# An antibody Fv against ribosomal protein eS6

The target is eS6, a protein of the small ribosomal subunit.

Target sequence: MSEKIVYKLNVSDPKTGLSRKIPLEETKFRFEGMKIGDTIKGGIIGFSNYEFKITGGSDASGFPMRKDVHGPVKKKILVKKKGIGYKPEREGQKKRKTVRGNEITSDMTLINLVVTKYGEADLFKVKEE

The starting binder is an antibody Fv: VH: EVQLVQSGAELKKPGESLKISCKASGYKFTENYIVWVRQMPGEGLEWMGSIDPDDSDARYSLSFEGRVTFSVDKSTTTAYLQWSSLKVSDSAIYYCARLTFGSKNGIYFDPWGQGTLVTVSS VL: DIVMTQSPSSLSASVGDRVTITCRASQSIKYYLNWYQQKPGKAPKVLIYAASSLQSGIPSRFSGSGSGSHFTLTISSLQPEDFATYYCQEDKNQFTATFGQGTKVEIK

Folding the sequences together gives this model.
């Protein structure tokens, strides 16, 4: 019996700023091949009438997805910072960071979602003012 | 047991409307897409489209967009396939199936309904 | 638009034969490919998913291989109950699907 992969969904409410982490088994939904910006229908993952947008994620090693890096890739990019702390050539190269492309792969463990359509059940604690 | 049970065979004339059904049981109806597949006599399988039973959002293949309508009734856990005006070329067997998620990012159709034979003749 | 092409369209074989059926996709579909068996008058039944994963309850004489755009279904020793039509189906985009035209396996 093989173990099921469990994703952590970090779901954010843009109206209130609240977030919630939800475990999801691989056999409930396929995230592989989806990209930052894609919509997820909530019904098939148990959140009736909700919709979400993929905003990012990270793999098991913690390497984050980048919207501007296309494909299901893992690569080092040179990040050149302007302004704060800029020093000679060596310091410019200290920003070679390993990142993931904008496409989800099977080794992603965290997927960031933002609510784009609200369903009937309250996914988040509602603060009264 | 997960089951999809389709309505019985239909004999129709060109220009008539028709609505056939696919009753689902044994699982939470809103958590899996329902797909429709056509098989013309003596021919292969053709994906017609799918519907999300949670919000009734349907997606159609280009060949069927504007030709058919998918719908669902959550209270009876039933999916429907409908024509407003049948043509002789609509004569075929129509299957419903459940879109199922498997291991290794697998997605496949299981189970299938038994099929509904639609015959359209002058 | 993904086109799935199976070959051969039909074949004749004897019980005990090794049978190989191929499926080609018009673009890369990674391993997102399924195989179905359909007997006359019956609904299709999934045999293999994700190119090579055998569905529960399907005999081990069925196997699938391939990735990208070229896939095979192999029946290592054909049995009487295996005479049927076989279809490949891509699921690269989980919201759409395309079937191959089918391969009929007949008794020689």
């Amino acid at each position: 019996m093989s173990e099921k992969i469990v994703y952590k969904l970090n779901v954010s409410d843009p109206k209130t700023g609240l977030s919630r982490k939800i475990p999801l088994e691989e056999t409930k939904f396929r995230f592989e091949g989806m990209k930052i910006g894609d919509t997820i229908k909530g019904g098939i993952i148990g959140f009736s009438n909700y919709e979400f947008k993929i905003t990012g994620g990270s793999d098991a090693s913690g390497f984050p997805m980048r919207k501007d890096v296309h494909g299901p890739v893992k690569k080092k990019i040179l990040v050149k910072k302007k302004g704060i702390g800029y020093k000679p050539e060596r310091e410019g190269q200290k920003k070679r960071k390993t990142v993931r492309g904008n496409e989800i792969t099977s080794d992603m463990t965290l997927i960031n979602l933002v609510v784009t359509k609200y369903g009937e059940a309250d996914l988040f604690k509602v603060k009264e003012e | 047991e997960v089951q999809l049970v389709q309505s019985g065979a239909e004999l129709k004339k060109p220009g008539e409307s028709l609505k056939i059904s696919c009753k689902a049981s044994g699982y939470k109806f809103t958590e899996n897409y329902i797909v429709w597949v056509r098989q013309m006599p003596g021919e292969g399988l053709e994906w017609m489209g799918s519907i999300d039973p949670d919000d009734s959002d349907a997606r159609y293949s280009l060949s069927f967009e504007g030709r058919v309508t998918f719908s669902v009734d959550k209270s009876t856990t039933t999916a429907y396939l409908q024509w407003s005006s049948l043509k002789v070329s609509d004569s075929a067997i129509y299957y419903c199936a459940r879109l199922t998620f498997g291991s290794k990012n697998g997605i496949y159709f299981d189970p299938w309904g038994q099929g509904t034979l639609v015959t359209v003749s002058s | 638009d993904i086109v799935m092409t199976q070959s051969p369209s039909s074949l004749s074989a004897s019980v005990g034969d090794r049978v190989t059926i191929t499926c080609r996709a018009s673009q890369s579909i990674k391993y997102y490919l399924n195989w179905y068996q359909q007997k006359p008058g019956k609904a299709p039944k999934v045999l293999i998913y994700a190119a090579s994963s055998l569905q529960s309850g399907i005999p081990s004489r069925f196997s699938g291989s391939g990735s990208g755009s070229h896939f095979t279904l192999t029946i290592s020793s054909l049995q009487p109950e295996d005479f049927a039509t076989y279809y490949c189906q891509e699921d690269k985009n989980q919201f759409t699907a395309t079937f191959g035209q089918g391969t009929k396996v007949e008794i020689k």

The site is made mostly of loops. One part runs from E26 to E32 and includes K28, F29 and R30. Another comprises K41 on a strand, the helical G43 and I44, and the loop residues S48 and N49.

Antibody residues carry the prefix HC (heavy chain) or LC (light chain) and are numbered sequentially along each chain; unprefixed residues belong to the target. All structures and binding effects here are computed, and none is measured. Each mutant is made from, and compared with, the baseline, the best design so far.

## CDR-H3 and its neighbours

The first mutant is HC E31F/F101Y with LC Q94I. HC E31 forms a salt bridge with K28, HC F101 lies against T27 through R30 and I44, and LC Q94 rests on F29 and R30, hydrogen-bonding to the R30 backbone. The predicted effect is strongly negative. No reliable binding mode emerges, perhaps because two polar anchors become hydrophobic at once.

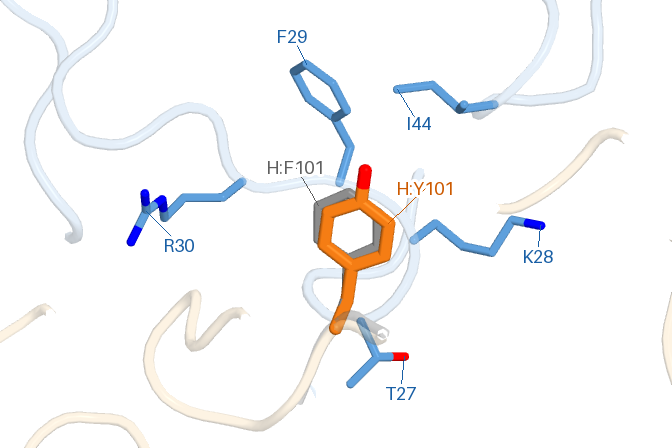
HC F101Y overlaid on the earlier pose, with the old side chain gray, the new one orange, and target T27 through R30 and I44 blue. These views use one predicted model apiece and draw its polar contacts as dashes; the discussion ignores those that don't recur across predictions.

HC D52F/F101Y/N105D changes the same phenylalanine along with HC D52, which only grazes K41, and HC N105, which touches and hydrogen-bonds to R30 and E32. The modelled interaction gets much stronger, and this becomes the baseline. HC F52 covers K41, G43 and I44, while HC Y101 keeps T27 through R30 but leaves I44. HC D105 retains the backbone hydrogen bond with R30, though its charge lies near the like-charged E32. Burying a previously underused patch beneath an aromatic ring is a plausible gain, but the three substitutions share the credit.

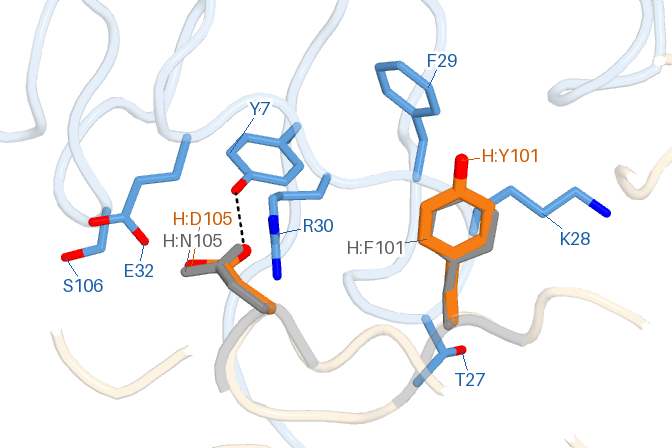
HC F101Y/N105D beside T27 through R30 and E32.

## The flanking polar contacts

In HC D54M/K104L with LC Y32T, the replaced aspartate hydrogen-bonds to S48 and the N49 backbone, and the lysine brushes E26. The tyrosine lies against R30 and hydrogen-bonds to E32. This mutant ranks far lower, and its placement on the target is uncertain. Methionine is a poor stand-in for a carboxylate, and threonine probably lacks the tyrosine's reach.

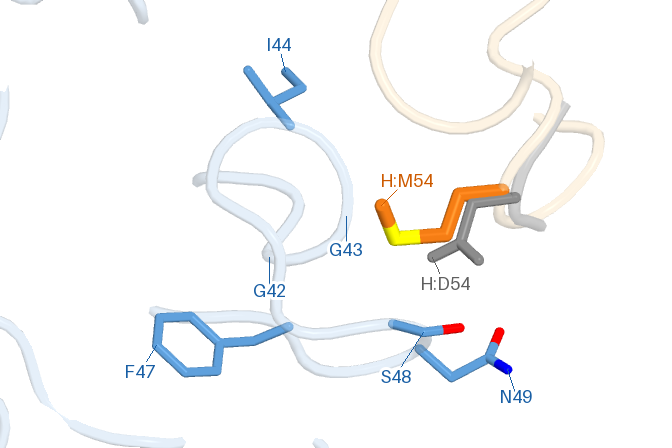
HC D54M overlaid on the earlier pose near G43, S48 and N49.

HC D55S/D105M removes two acids, one salt-bridged to K41 near E51, the other against R30 and E32. The pair is predicted to be very harmful. Serine scarcely reaches K41, and methionine touches I5, Y7 and R30 without the backbone hydrogen bond. The K28 salt bridge also disappears. Relief from nearby like charges seems not to repay these losses.

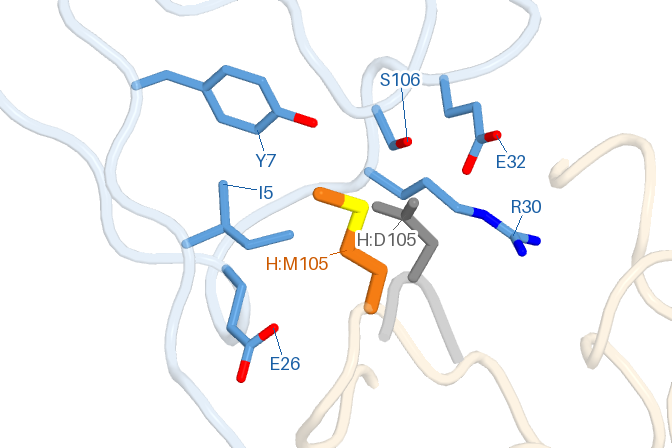
HC D105M among I5, Y7, R30 and E32.

## The heavy-chain aromatics

HC F52M/Y101F alters the ring over K41, G43 and I44 and the ring along T27 through R30. The modelled interaction becomes much weaker. Methionine touches the same residues as before, while HC F101 trades R30 for I44. Contacts alone explain little here; a flat ring at position 52 or the hydroxyl at 101 may matter.

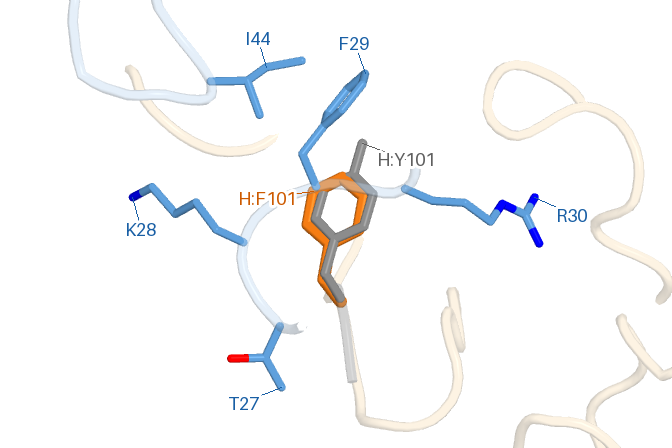
HC Y101F beside T27 through R30 and I44.

Next, HC E31N/Y101L/D105N replaces the partner of K28, the ring along T27 through R30, and the acid against R30 and E32. The predicted effect is large and negative. HC N31 forms no salt bridge, leucine touches E26 through F29 but misses R30, and HC N105 keeps R30 but loses E32. The lost charge pair and thinner cover of R30 are both possible causes.

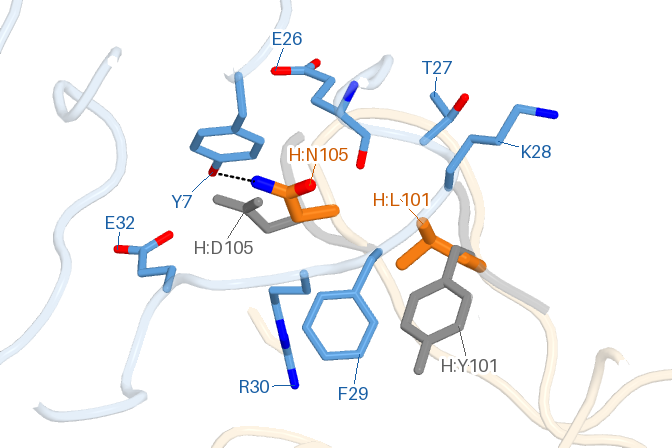
HC Y101L/D105N beside E26 through R30 and E32.

## Around the charged residues and the rim

HC D55Q with LC Y32T changes a salt-bridge partner of K41 and the tyrosine that meets R30 and E32. It ranks far below the baseline. Glutamine hydrogen-bonds to the Y50 backbone instead of engaging K41, threonine only skims R30, and LC Y31 loses its bond to E32. Both ends of the interface appear to loosen.

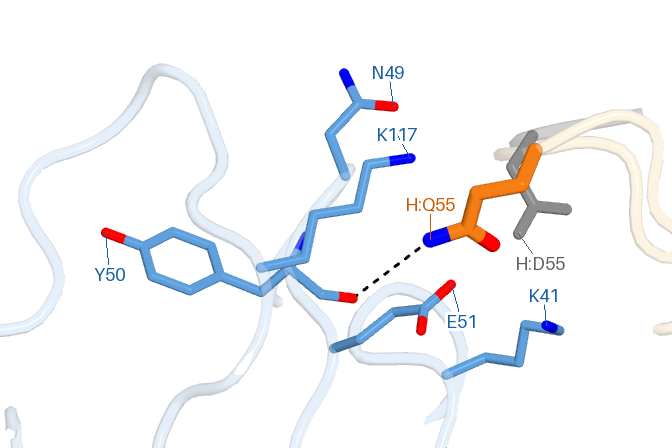
HC D55Q near K41, Y50 and E51.

Combining HC E31F with LC Y32E replaces the K28 salt bridge and that same tyrosine. This is predicted to be severely harmful, leaving no dependable model of the complex. Phenylalanine cannot balance the charge of K28, and the new glutamate might repel E32.

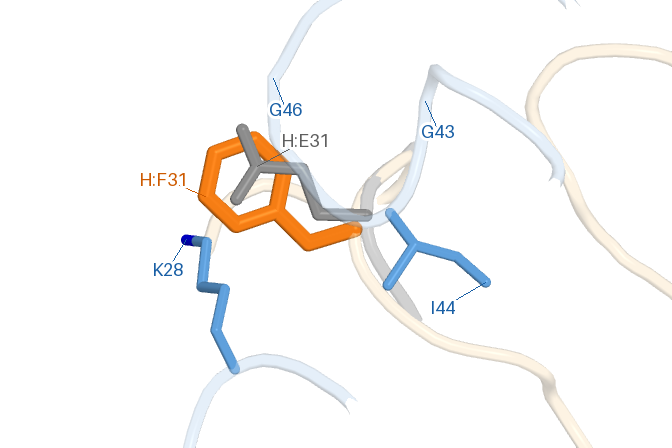
HC E31F overlaid on the earlier pose near K28, G43 and I44.

HC D54Q with LC Q94H changes the residues that hydrogen-bond to S48 and N49 and to the R30 backbone, respectively. The predicted effect is sharply negative, and the binding mode is unresolved. Both replacements are polar, which suggests that length, shape or charge counts as well as hydrogen-bonding ability.

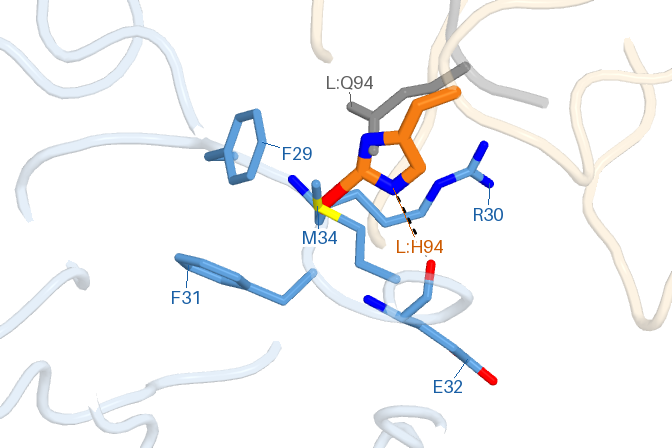
LC Q94H beside F29, R30 and E32.

HC F52Y/K104P with LC Q94I involves the ring over K41, G43 and I44, the lysine near E26, and the glutamine on F29 and R30. The mutant ranks much lower and yields no trustworthy orientation. Isoleucine has no side-chain hydrogen bond to offer, and proline may distort CDR-H3, but their effects cannot be separated.

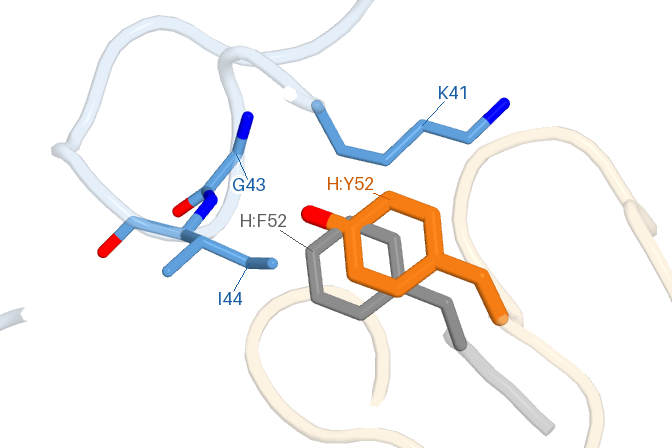
HC F52Y beside K41, G43 and I44.

## CDR-H2 and the R30 side

HC F52D/D105P restores the original aspartate in place of the ring over K41, G43 and I44, and replaces the acid against R30 and E32. The modelled interaction gets weaker. Proline keeps both contacts and the backbone hydrogen bond, whereas aspartate hardly meets K41. The uncovered patch is the likelier cause.

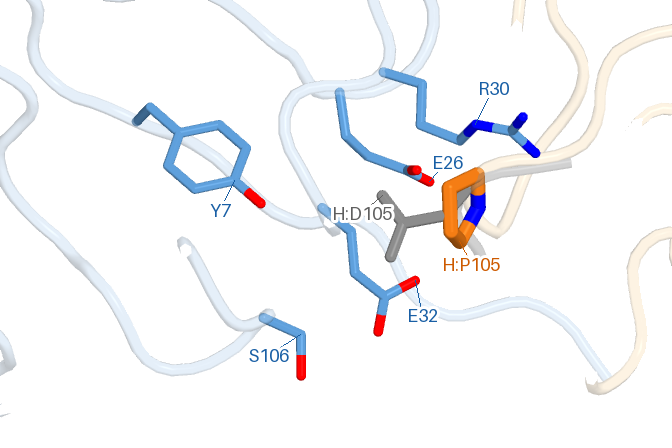
HC D105P near Y7, R30 and E32.

In HC D54L/D57E with LC Y32Q, the old residues contact S48 and N49, salt-bridge to K41, and meet R30 and E32, respectively. The combination is predicted to be highly harmful, and no credible complex forms in the model. Glutamate preserves the charge, but leucine cannot supply side-chain hydrogen bonds and glutamine offers R30 no ring.

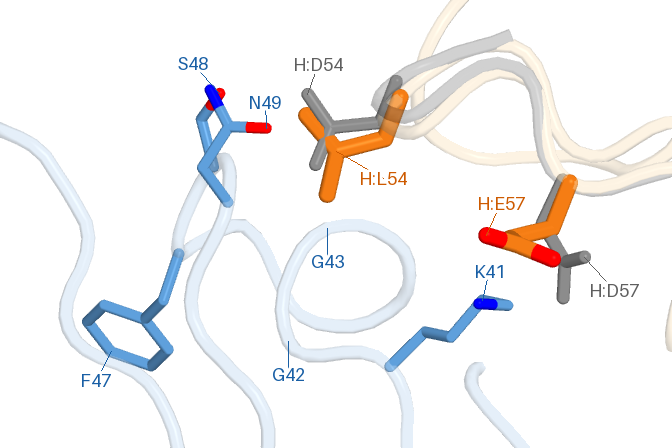
HC D54L/D57E overlaid on the earlier pose near K41, S48 and N49.

HC F52D/Y101F with LC Y31K returns the rings over the K41 patch and T27 through R30 to their starting residues, and replaces a tyrosine hydrogen-bonded to E32. It ranks far lower, without a well-defined binding mode. Undoing much of the earlier gain is a reasonable explanation.

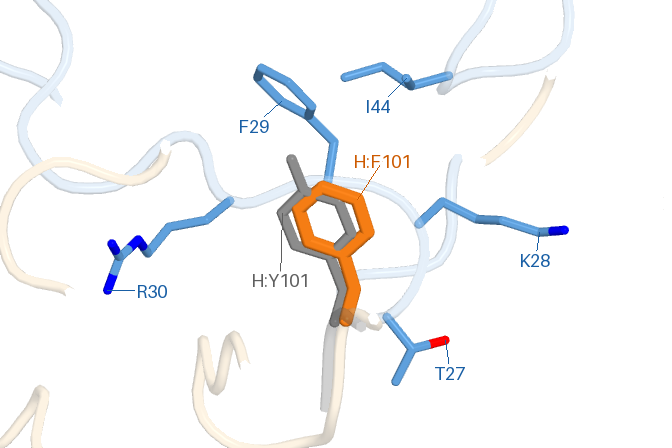
HC Y101F near T27 through R30 and I44.

## CDR-L1 at R30 and E32

LC Y31K/Y32H replaces adjacent tyrosines that both hydrogen-bond to E32, the second also lying against R30. The pair is predicted to be helpful and becomes the baseline. Histidine keeps a ring against R30 and hydrogen-bonds to both R30 and E32, while HC Y33 regains I44. Lysine makes no lasting contact, although its charge may suit the acidic surroundings. Histidine's ability to donate and accept hydrogen bonds offers a likely explanation, but neither substitution is tested alone.

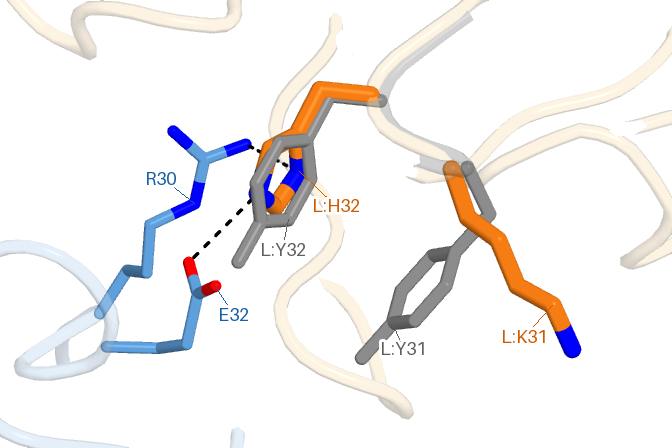
LC Y31K/Y32H beside R30 and E32.

## The heavy-chain face

HC F52Y/D105N adds a hydroxyl to the ring over K41, G43 and I44 and neutralizes the acid against R30 and E32. The predicted effect is negative. Tyrosine adds hydrogen bonds to the G43 and I44 backbone, asparagine keeps the R30 and E32 contacts, and HC Y33 loses K41. The contacts give no clear explanation; burying the hydroxyl or losing negative charge near R30 may cost more than the new bonds return.

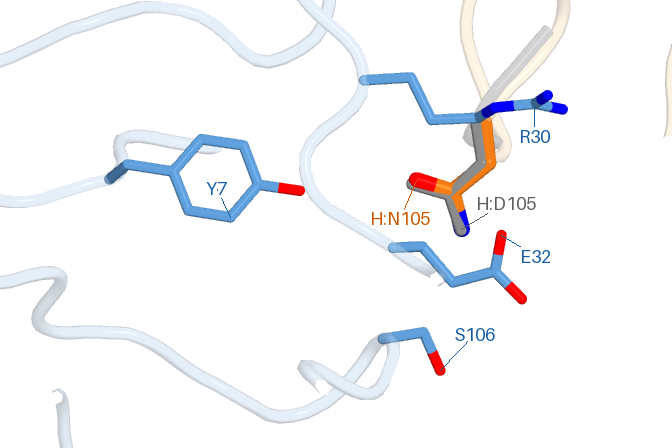
HC D105N near Y7, R30 and E32.

HC T30E/Y33Q/Y101F changes a threonine that grazes G43, a tyrosine against K41 and I44, and the ring along T27 through R30. The modelled interaction is far weaker. Glutamate remains peripheral and phenylalanine keeps the same neighbours, but glutamine has no stable target contact. Losing HC Y33 is the most visible cost, though the missing hydroxyl at 101 may contribute.

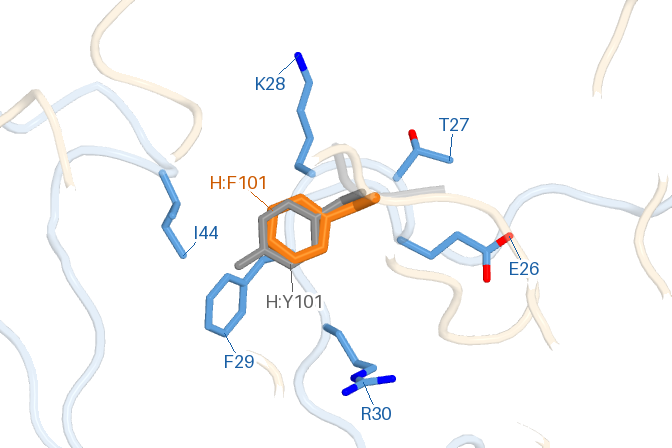
HC Y101F beside T27 through R30 and I44.

## What the site favors

The best design carries HC D52F/F101Y/N105D and LC Y31K/Y32H. It ranks far above the start, with a confidently predicted interface.

Final sequence: VH: EVQLVQSGAELKKPGESLKISCKASGYKFTENYIVWVRQMPGEGLEWMGSIFPDDSDARYSLSFEGRVTFSVDKSTTTAYLQWSSLKVSDSAIYYCARLTYGSKDGIYFDPWGQGTLVTVSS VL: DIVMTQSPSSLSASVGDRVTITCRASQSIKKHLNWYQQKPGKAPKVLIYAASSLQSGIPSRFSGSGSGSHFTLTISSLQPEDFATYYCQEDKNQFTATFGQGTKVEIK

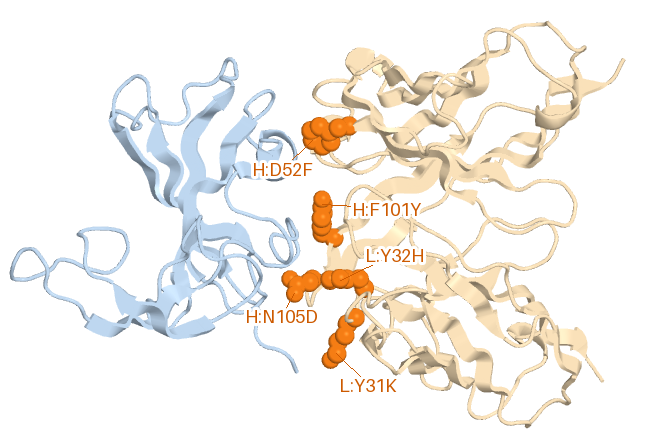
The final complex, with the target pale blue, the binder pale orange, and side chains that differ from the start as orange spheres.

The predictions favor aromatic cover flanked by matched polar groups. The K41, G43 and I44 patch suits phenylalanine at HC 52, with tyrosine at HC 33 alongside. The acids HC D55 and D57 pair with K41, and the short HC D54 hydrogen-bonds to S48 and N49. HC E31 pairs with K28, and tyrosine is the preferred ring at HC 101.

R30 is the hub, met by HC Y101, D105 and I107 and by LC H32, D91 and Q94. It appears to suit rings, acids and hydrogen-bond partners, while LC K30 supplies positive charge for E32 and E103.

The predictions disfavor combinations that neutralize the acids, lengthen HC D54, replace LC Q94, or remove the rings at HC 33, HC 52, HC 101 or LC 32. Because every mutant combines substitutions, each single-position preference remains an inference.